# Side-chain swaps in a nanobody against a Lichenicola cladoniae response regulator

A helical methionine, with four binder side chains gathered around it in the starting model, marked the site studied on this response regulator from Lichenicola cladoniae. All structures and effects on binding described here were computed predictions, and none was measured.

Target sequence: MTKFGPRVLVADDEGLVLMVMAMALEDAGYEVLTACDGAEALALIEHPDQIRLVVTDINMPAFNGFDVAKRARERHPGLPIVFVTALPDQVYARVNGEPFHCLPKPFALQRLVTTVDEMLAEL

Starting nanobody sequence: QVQLVESGGGSVQAGGSLRLSCAASGSTSSIDAMGWYRQAPGKQRELVAAIDTDGNTEYADFVKGRFTISRDNAKNTVYLQMNSLKPEDTAVYYCKAFRMRTSYDKDNSSYWGQGTQVTVSS

A model of the two together, with the target as the first chain:
């Protein structure tokens, strides 16, 4: 019997930033999938296995983080989304009327973990 | 299938320097990043620095330019140069290797070293 925490997806085209975020969430007990661009993220979102939360950067090749979030919510209604971005004003200008969390870069990794913990606890 | 061996720990006076080394062996071609963590008694383990195979680096805020992570790809070895050491840097330092999971049929794999003690006296 394998014991894992909830499955989360992390998408970011900056490889080391992606890896550091994934390591922090894995250390916190989550099962973590990683995607280095929007197309990889969308492919993982379409898989029949359940993802419980998405952490996504905005500026990614193939599909941006807004595309990822919209498709994720279409596939999994109510899926919690955390945007991570150096330009948080872009999130507010683009994501009208939809609930989300936004973590401005740079952020402490513990802040990411706390945000994910709180969002999944509210479900 | 990946083993990590840390070395270079020890005792120094405040303001001193130490250089930690972490040698990786085994299935090292699957490693996407390596890094250093530290854990002081009674505290949670925390990231110090990370480096990927291209040489990009990330540092914790408390480092403030005092530590430098570097990598020798030919030796599969990662170093942490620690300068201007303070008593609050006293901790066990752990090397970590990480492989990203990009599909449902693979596990993310974290490999940890055994740790090396760093003690900074005032």
């Amino acid at each position: 019997m394998t014991k894992f925490g909830p499955r989360v997806l992390v998408a970011d085209d900056e490889g080391l930033v992606l890896m550091v975020m994934a390591m922090a969430l894995e250390d916190a007990g989550y099962e973590v999938l990683t995607a280095c661009d929007g197309a990889e993220a969308l492919a993982l979102i379409e898989h029949p296995d359940q993802i419980r939360l998405v952490v996504t950067d905005i500026n990614m090749p193939a599909f941006n983080g807004f595309d990822v979030a919209k498709r994720a919510r279409e596939r999994h209604p109510g899926l919690p989304i955390v945007f991570v971005t150096a330009l948080p004003d872009q999130v507010y200008a683009r994501v009208n009327g939809e609930p989300f969390h936004c973590l401005p870069k740079p952020f402490a990794l513990q802040r990411l973990v706390t945000t994910v913990d709180e969002m999944l606890a509210e479900l | 299938q990946v083993q990590l061996v840390e070395s270079g720990g020890g005792s120094v006076q405040a303001g001193g320097s130490l250089r930690l080394s972490c040698a990786a062996s085994g299935s090292t071609s699957s490693i996407d990043a390596m890094g250093w963590y530290r854990q002081a008694p009674g505290k949670q383990r925390e990231l110090v620095a990370a480096i990927d195979t291209d040489g990009n680096t990330e540092y914790a805020d408390f480092v403030k330019g005092r530590f430098t992570i570097s990598r020798d790809n030919a030796k599969n070895t990662v170093y942490l140069q620690m300068n201007s050491l303070k008593p609050e840097d006293t901790a066990v330092y752990y090397c970590k290797a990480f492989r990203m999971r990009t599909s449902y049929d693979k596990d993310n794999s974290s490999y940890w070293g055994q740790g090396t003690q760093v003690t900074v006296s005032s």

Residues are numbered sequentially along each chain, without an antibody numbering scheme. The methionine was target Met19, and its binder partners were Asp32 and Ala33 in CDR1 and Phe98 and Met100 in CDR3. The same target helix presented the hydrophobic Leu16, Val20 and Met23, followed by the acidic Glu26 and Asp27. CDR3 also reached the target strand running from Glu31 to Thr34. Each round modified the running best, initially the starting design, and was compared with it.

Round 1. The binding call for Tyr104Asn/Ser110Asp was a large predicted loss. In CDR3, Tyr104 had lain against target Arg7, Leu33, Leu44, His47 and Asp49 and hydrogen-bonded to the Leu44 backbone, while Ser110 had hydrogen-bonded to target Glu26. The variant could not be placed reliably. Asparagine lacks the ring's reach, and aspartate would bring negative charge toward a glutamate, so either swap may have contributed.

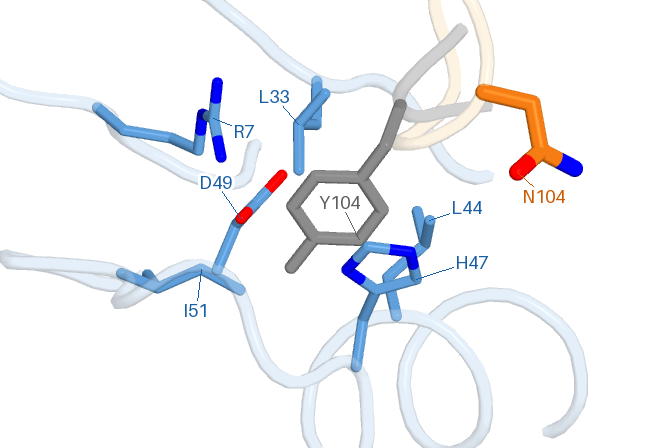
Tyr104Asn beside target Arg7, Leu33, Leu44 and His47, with the old side chain gray, the new one orange and target residues blue. In every panel, a dashed line is a polar contact in that particular model; the text counts only contacts that most of the models share.

Round 2. Ala33Phe/Ser109Thr was assessed next, and its predicted binding was stronger than that of the running best. In CDR1, Phe33 added target Leu16 to the alanine's contact with Met19. In CDR3, Thr109 rested against and hydrogen-bonded to target Glu26, which serine had only grazed. Elsewhere, binder Tyr37 met target Met23 and binder Ala50 met target Met19, while binder Arg101 moved away from target Arg7 and lost its salt bridge to Glu31. This round could not divide the credit, and both swaps were carried forward.

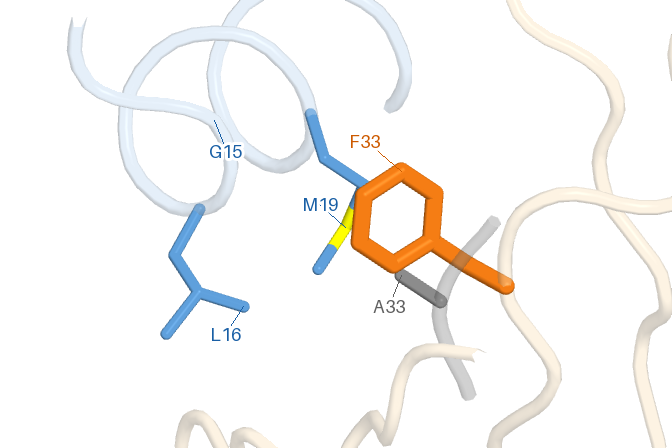
Ala33Phe beside target Gly15, Leu16 and Met19.

Round 3. The verdict on Tyr104His/Ser110Ala was sharply reduced predicted binding, with no dependable model of the complex. Histidine is aromatic but shorter than tyrosine, and probably could not both cover the patch around target Leu33 and reach the Leu44 backbone. Alanine also removed the hydroxyl that had bonded to target Glu26, so the two effects could not be separated.

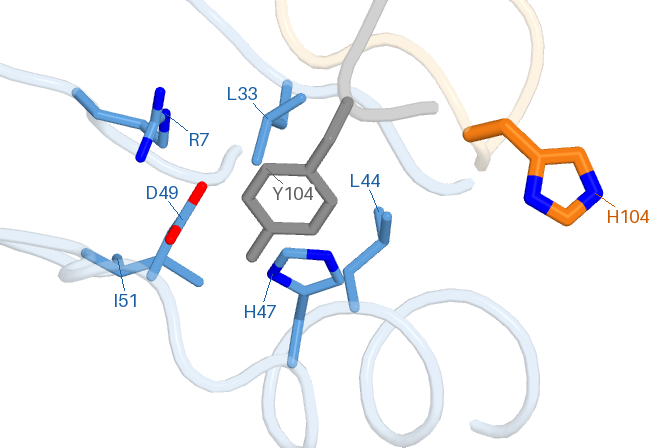
Tyr104His laid onto the earlier design's pose, near target Arg7, Leu33, Leu44 and His47.

Round 4. Much weaker binding was computed for Thr102Gly/Lys106Gly, and the binder's position became uncertain. Thr102 had only brushed target Thr34 and Leu44, and Lys106 had no persistent partner, so direct contacts explained little. Two glycines may have made CDR3 too flexible to hold the neighboring Arg101 and Tyr104 in place.

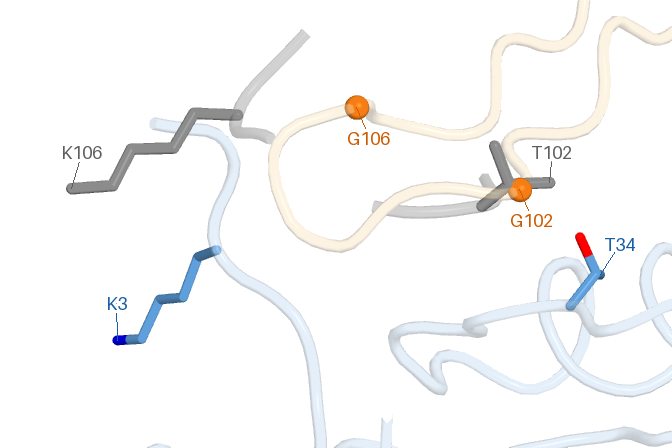
Thr102Gly/Lys106Gly with target Lys3 and Thr34.

Round 5. The Ala50Ile variant, modelled with the target, appeared to be a far weaker binder. The methyl group of this CDR2 alanine had touched target Met19, whereas isoleucine yielded no trustworthy arrangement. Although a hydrophobic group suits methionine, the space there was probably too tight for a larger, branched side chain.

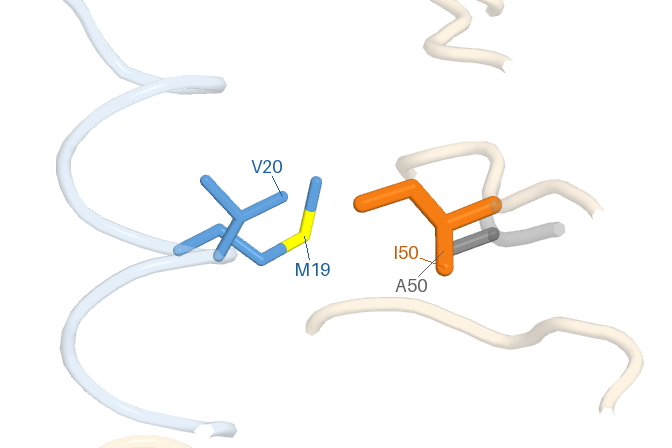
Ala50Ile beside target Met19 and Val20.

Round 6. Following Arg101Ser, the binder was predicted to bind much more weakly and had no well-defined position. This CDR3 arginine had lain along target Leu33 and formed two hydrogen bonds with Thr34, one between the two backbones. Serine retains the backbone groups, which suggested that the long side chain helped seat the loop against the strand.

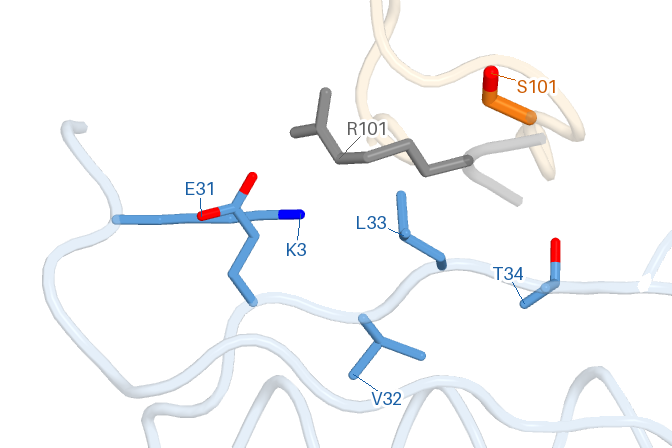
Arg101Ser beside target Glu31, Val32, Leu33 and Thr34.

Round 7. For Lys96Arg, the computed call was a gain in binding. At the base of CDR3, arginine kept the lysine's salt bridge to target Asp27 and restored a contact with Met23 that had lapsed since the starting design. Binder Arg101 also gained target Val32. The longer side chain, with its broad, flat charged group, plausibly suited a spot where hydrophobic and acidic surfaces meet. The swap was carried forward.

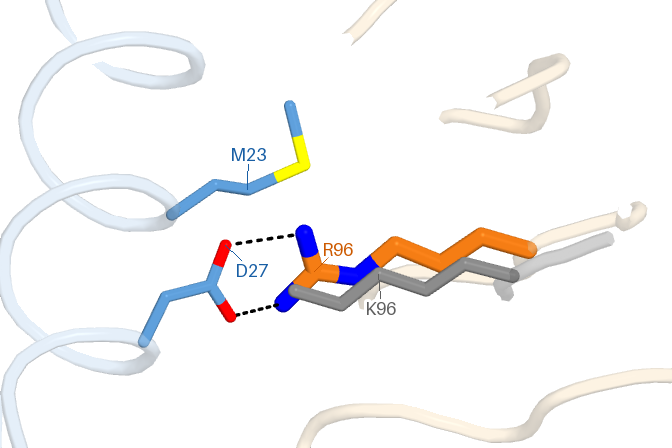
Lys96Arg beside target Met23 and Asp27.

Round 8. Tyr104Thr, tested alone, had weaker predicted binding than the running best. Threonine still touched target Arg7 but lost Leu33, Leu44, His47 and Asp49, along with the hydrogen bond to the Leu44 backbone. A hydroxyl on a short side chain apparently could not replace one held at the end of a ring. This isolated a role for Tyr104 that rounds 1 and 3 had only suggested.

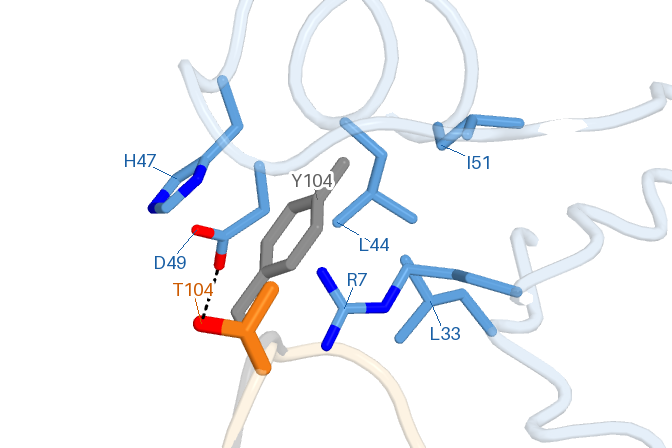
Tyr104Thr with target Arg7, Leu33, Leu44, His47 and Asp49.

Round 9. The computed verdict on Ser103Trp was essentially unchanged binding. Serine in this CDR3 position had skimmed target Leu33 and Leu44, whereas tryptophan lay against Ala43, Leu44 and His47. Binder Arg101 meanwhile lost target Val32, which may have offset the added surface. The large ring was accommodated without evident benefit and was not retained.

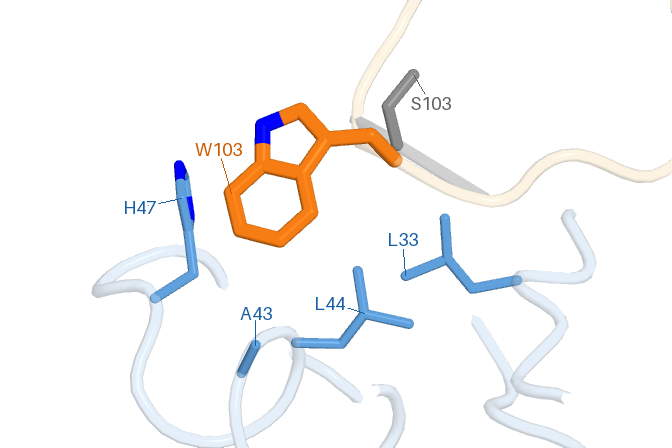
Ser103Trp beside target Leu33, Ala43, Leu44 and His47.

Round 10. Calculations for Met100Val gave much weaker binding. In CDR3, methionine had spanned target Leu18 and Met19 on the helix and Thr34 on the strand. Valine kept the last two but no longer reached Leu18. That single contact seemed a modest explanation for so large a drop, and a short, branched residue may also have filled the space between helix and strand poorly.

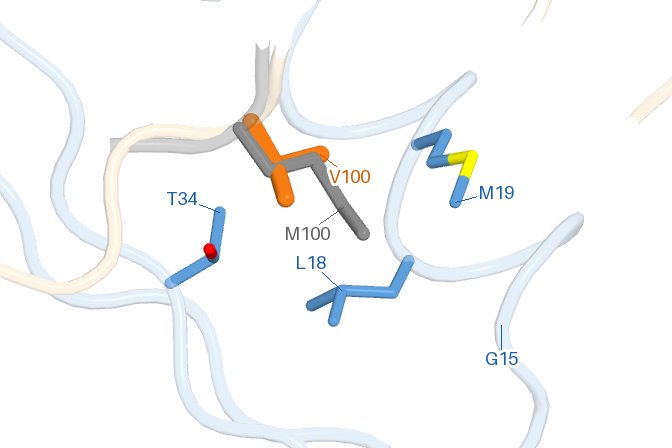
Met100Val beside target Leu18, Met19 and Thr34.

Round 11. Modelled in the complex, Thr57Ile seemed about equal to the running best as a binder. Both side chains at this CDR2 position made only glancing contact with target Leu16. The extra hydrophobicity presumably lay too far toward the edge of the interface to matter, and threonine was kept.

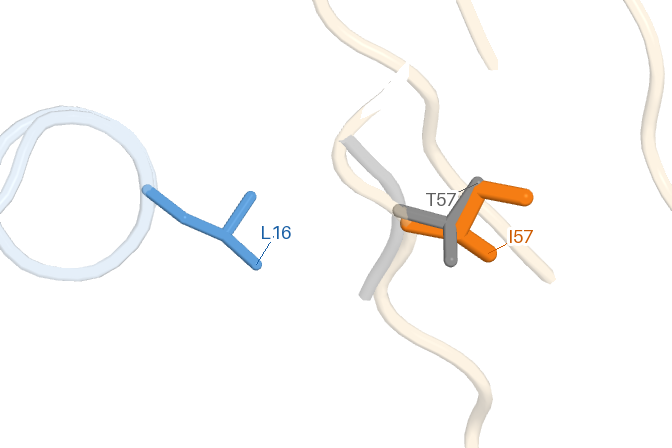
Thr57Ile near target Leu16.

Round 12. After Ser110Asp alone, the binder was expected to bind more weakly. By this stage Ser110 only just reached target Glu26, so there was little contact to lose. Aspartate, however, placed a negative charge close to target Asp27, making repulsion the likely cause. The same swap may therefore have contributed to the loss in round 1.

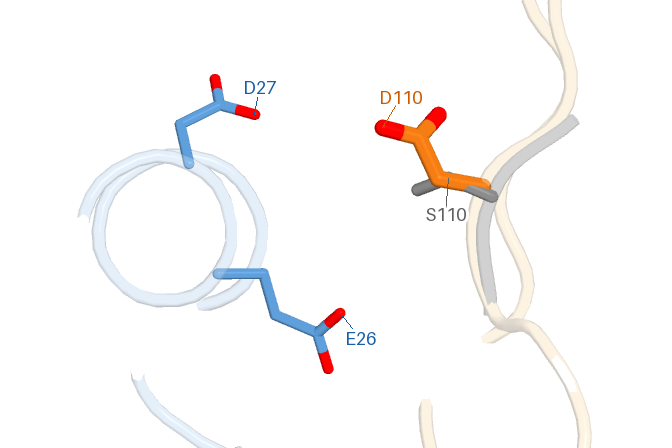
Ser110Asp beside target Glu26 and Asp27.

Round 13. The prediction for Asp52Tyr/Arg96Tyr was a large loss of binding, with no credible placement on the target. Asp52 in CDR2 no longer had a lasting target contact, whereas Arg96 had touched target Met23 and paired with Asp27. Tyrosine cannot form that salt bridge, which offered one explanation, although added bulk at position 52 could not be excluded.

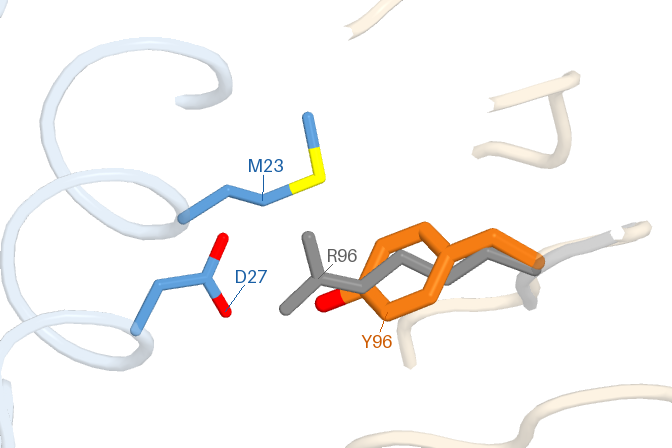
Arg96Tyr laid onto the earlier design's pose, near target Met23 and Asp27.

Round 14. Phe33Ala, which restored the starting residue, had stronger predicted binding than the running best. Alanine gave up target Leu16 but kept Met19. Binder Glu58 gained target Val20 and binder Met100 gained target Cys36, while Thr109 lost its close packing with target Glu26 but kept the hydrogen bond. The smaller residue may have let the surfaces settle together better. This suggested that Ser109Thr had driven the gain in round 2, although it was never tested alone. The reversion was carried forward.

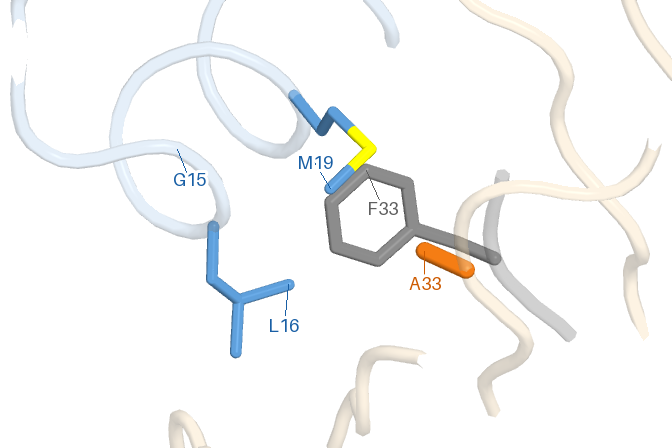
Phe33Ala beside target Gly15, Leu16 and Met19.

Round 15. The verdict on Arg101Tyr was greatly reduced predicted binding. Arginine had contacted target Phe4, Val32 and Leu33 and made both hydrogen bonds to Thr34. Tyrosine lost that arrangement and lay instead against target Met23 and Glu26, hydrogen-bonding to Glu26 and the Val32 backbone. Three other contacts also disappeared: binder Glu58 with target Val20, binder Phe98 with target Ala22, and the salt bridge from binder Arg96 to target Glu26. Together with round 6, this suggested that neither a small polar residue nor an aromatic ring could hold CDR3 on the strand as arginine did.

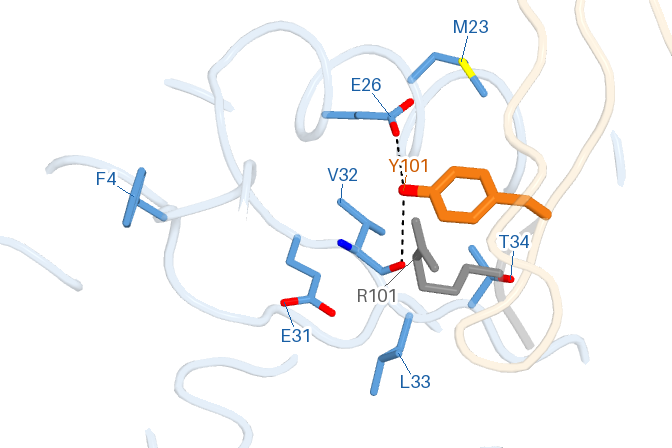
Arg101Tyr with target Phe4, Met23, Glu26, Val32, Leu33 and Thr34.

The best design overall came from round 14 and differed from the start only by Lys96Arg/Ser109Thr. Its interface was modelled with confidence, and its predicted binding was far better than that of the starting design.

Final nanobody sequence: QVQLVESGGGSVQAGGSLRLSCAASGSTSSIDAMGWYRQAPGKQRELVAAIDTDGNTEYADFVKGRFTISRDNAKNTVYLQMNSLKPEDTAVYYCRAFRMRTSYDKDNTSYWGQGTQVTVSS

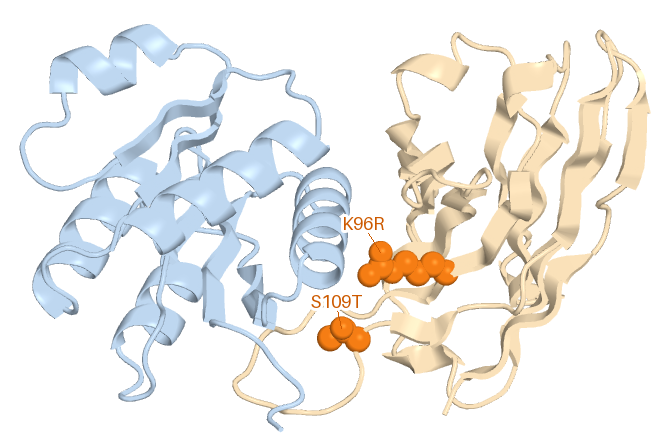
The final complex, with the target pale blue, the binder pale orange and the side chains that differ from the start as orange spheres.

Overall, the predictions favored a close hydrophobic fit around target Met19, with small alanines at binder positions 33 and 50 and a long, flexible methionine at 100. Binder Phe98, never varied, covered the adjoining helix. At target Glu26 and Asp27, they favored positive charge and hydrogen-bond donors: binder Arg96 formed salt bridges to both in the final model, and Thr109 bonded to Glu26. On the strand side, they favored binder Arg101, holding the backbone against target Thr34, and the full ring of binder Tyr104, reaching from target Leu33 to the Leu44 backbone.

The changes to avoid, on these predictions, were added bulk at binder positions 33 and 50, shorter side chains at 100 and 104, replacement of Arg101, negative charge at 110, and paired glycines at 102 and 106. Larger hydrophobic residues at 57 and 103 were tolerated but brought no predicted gain.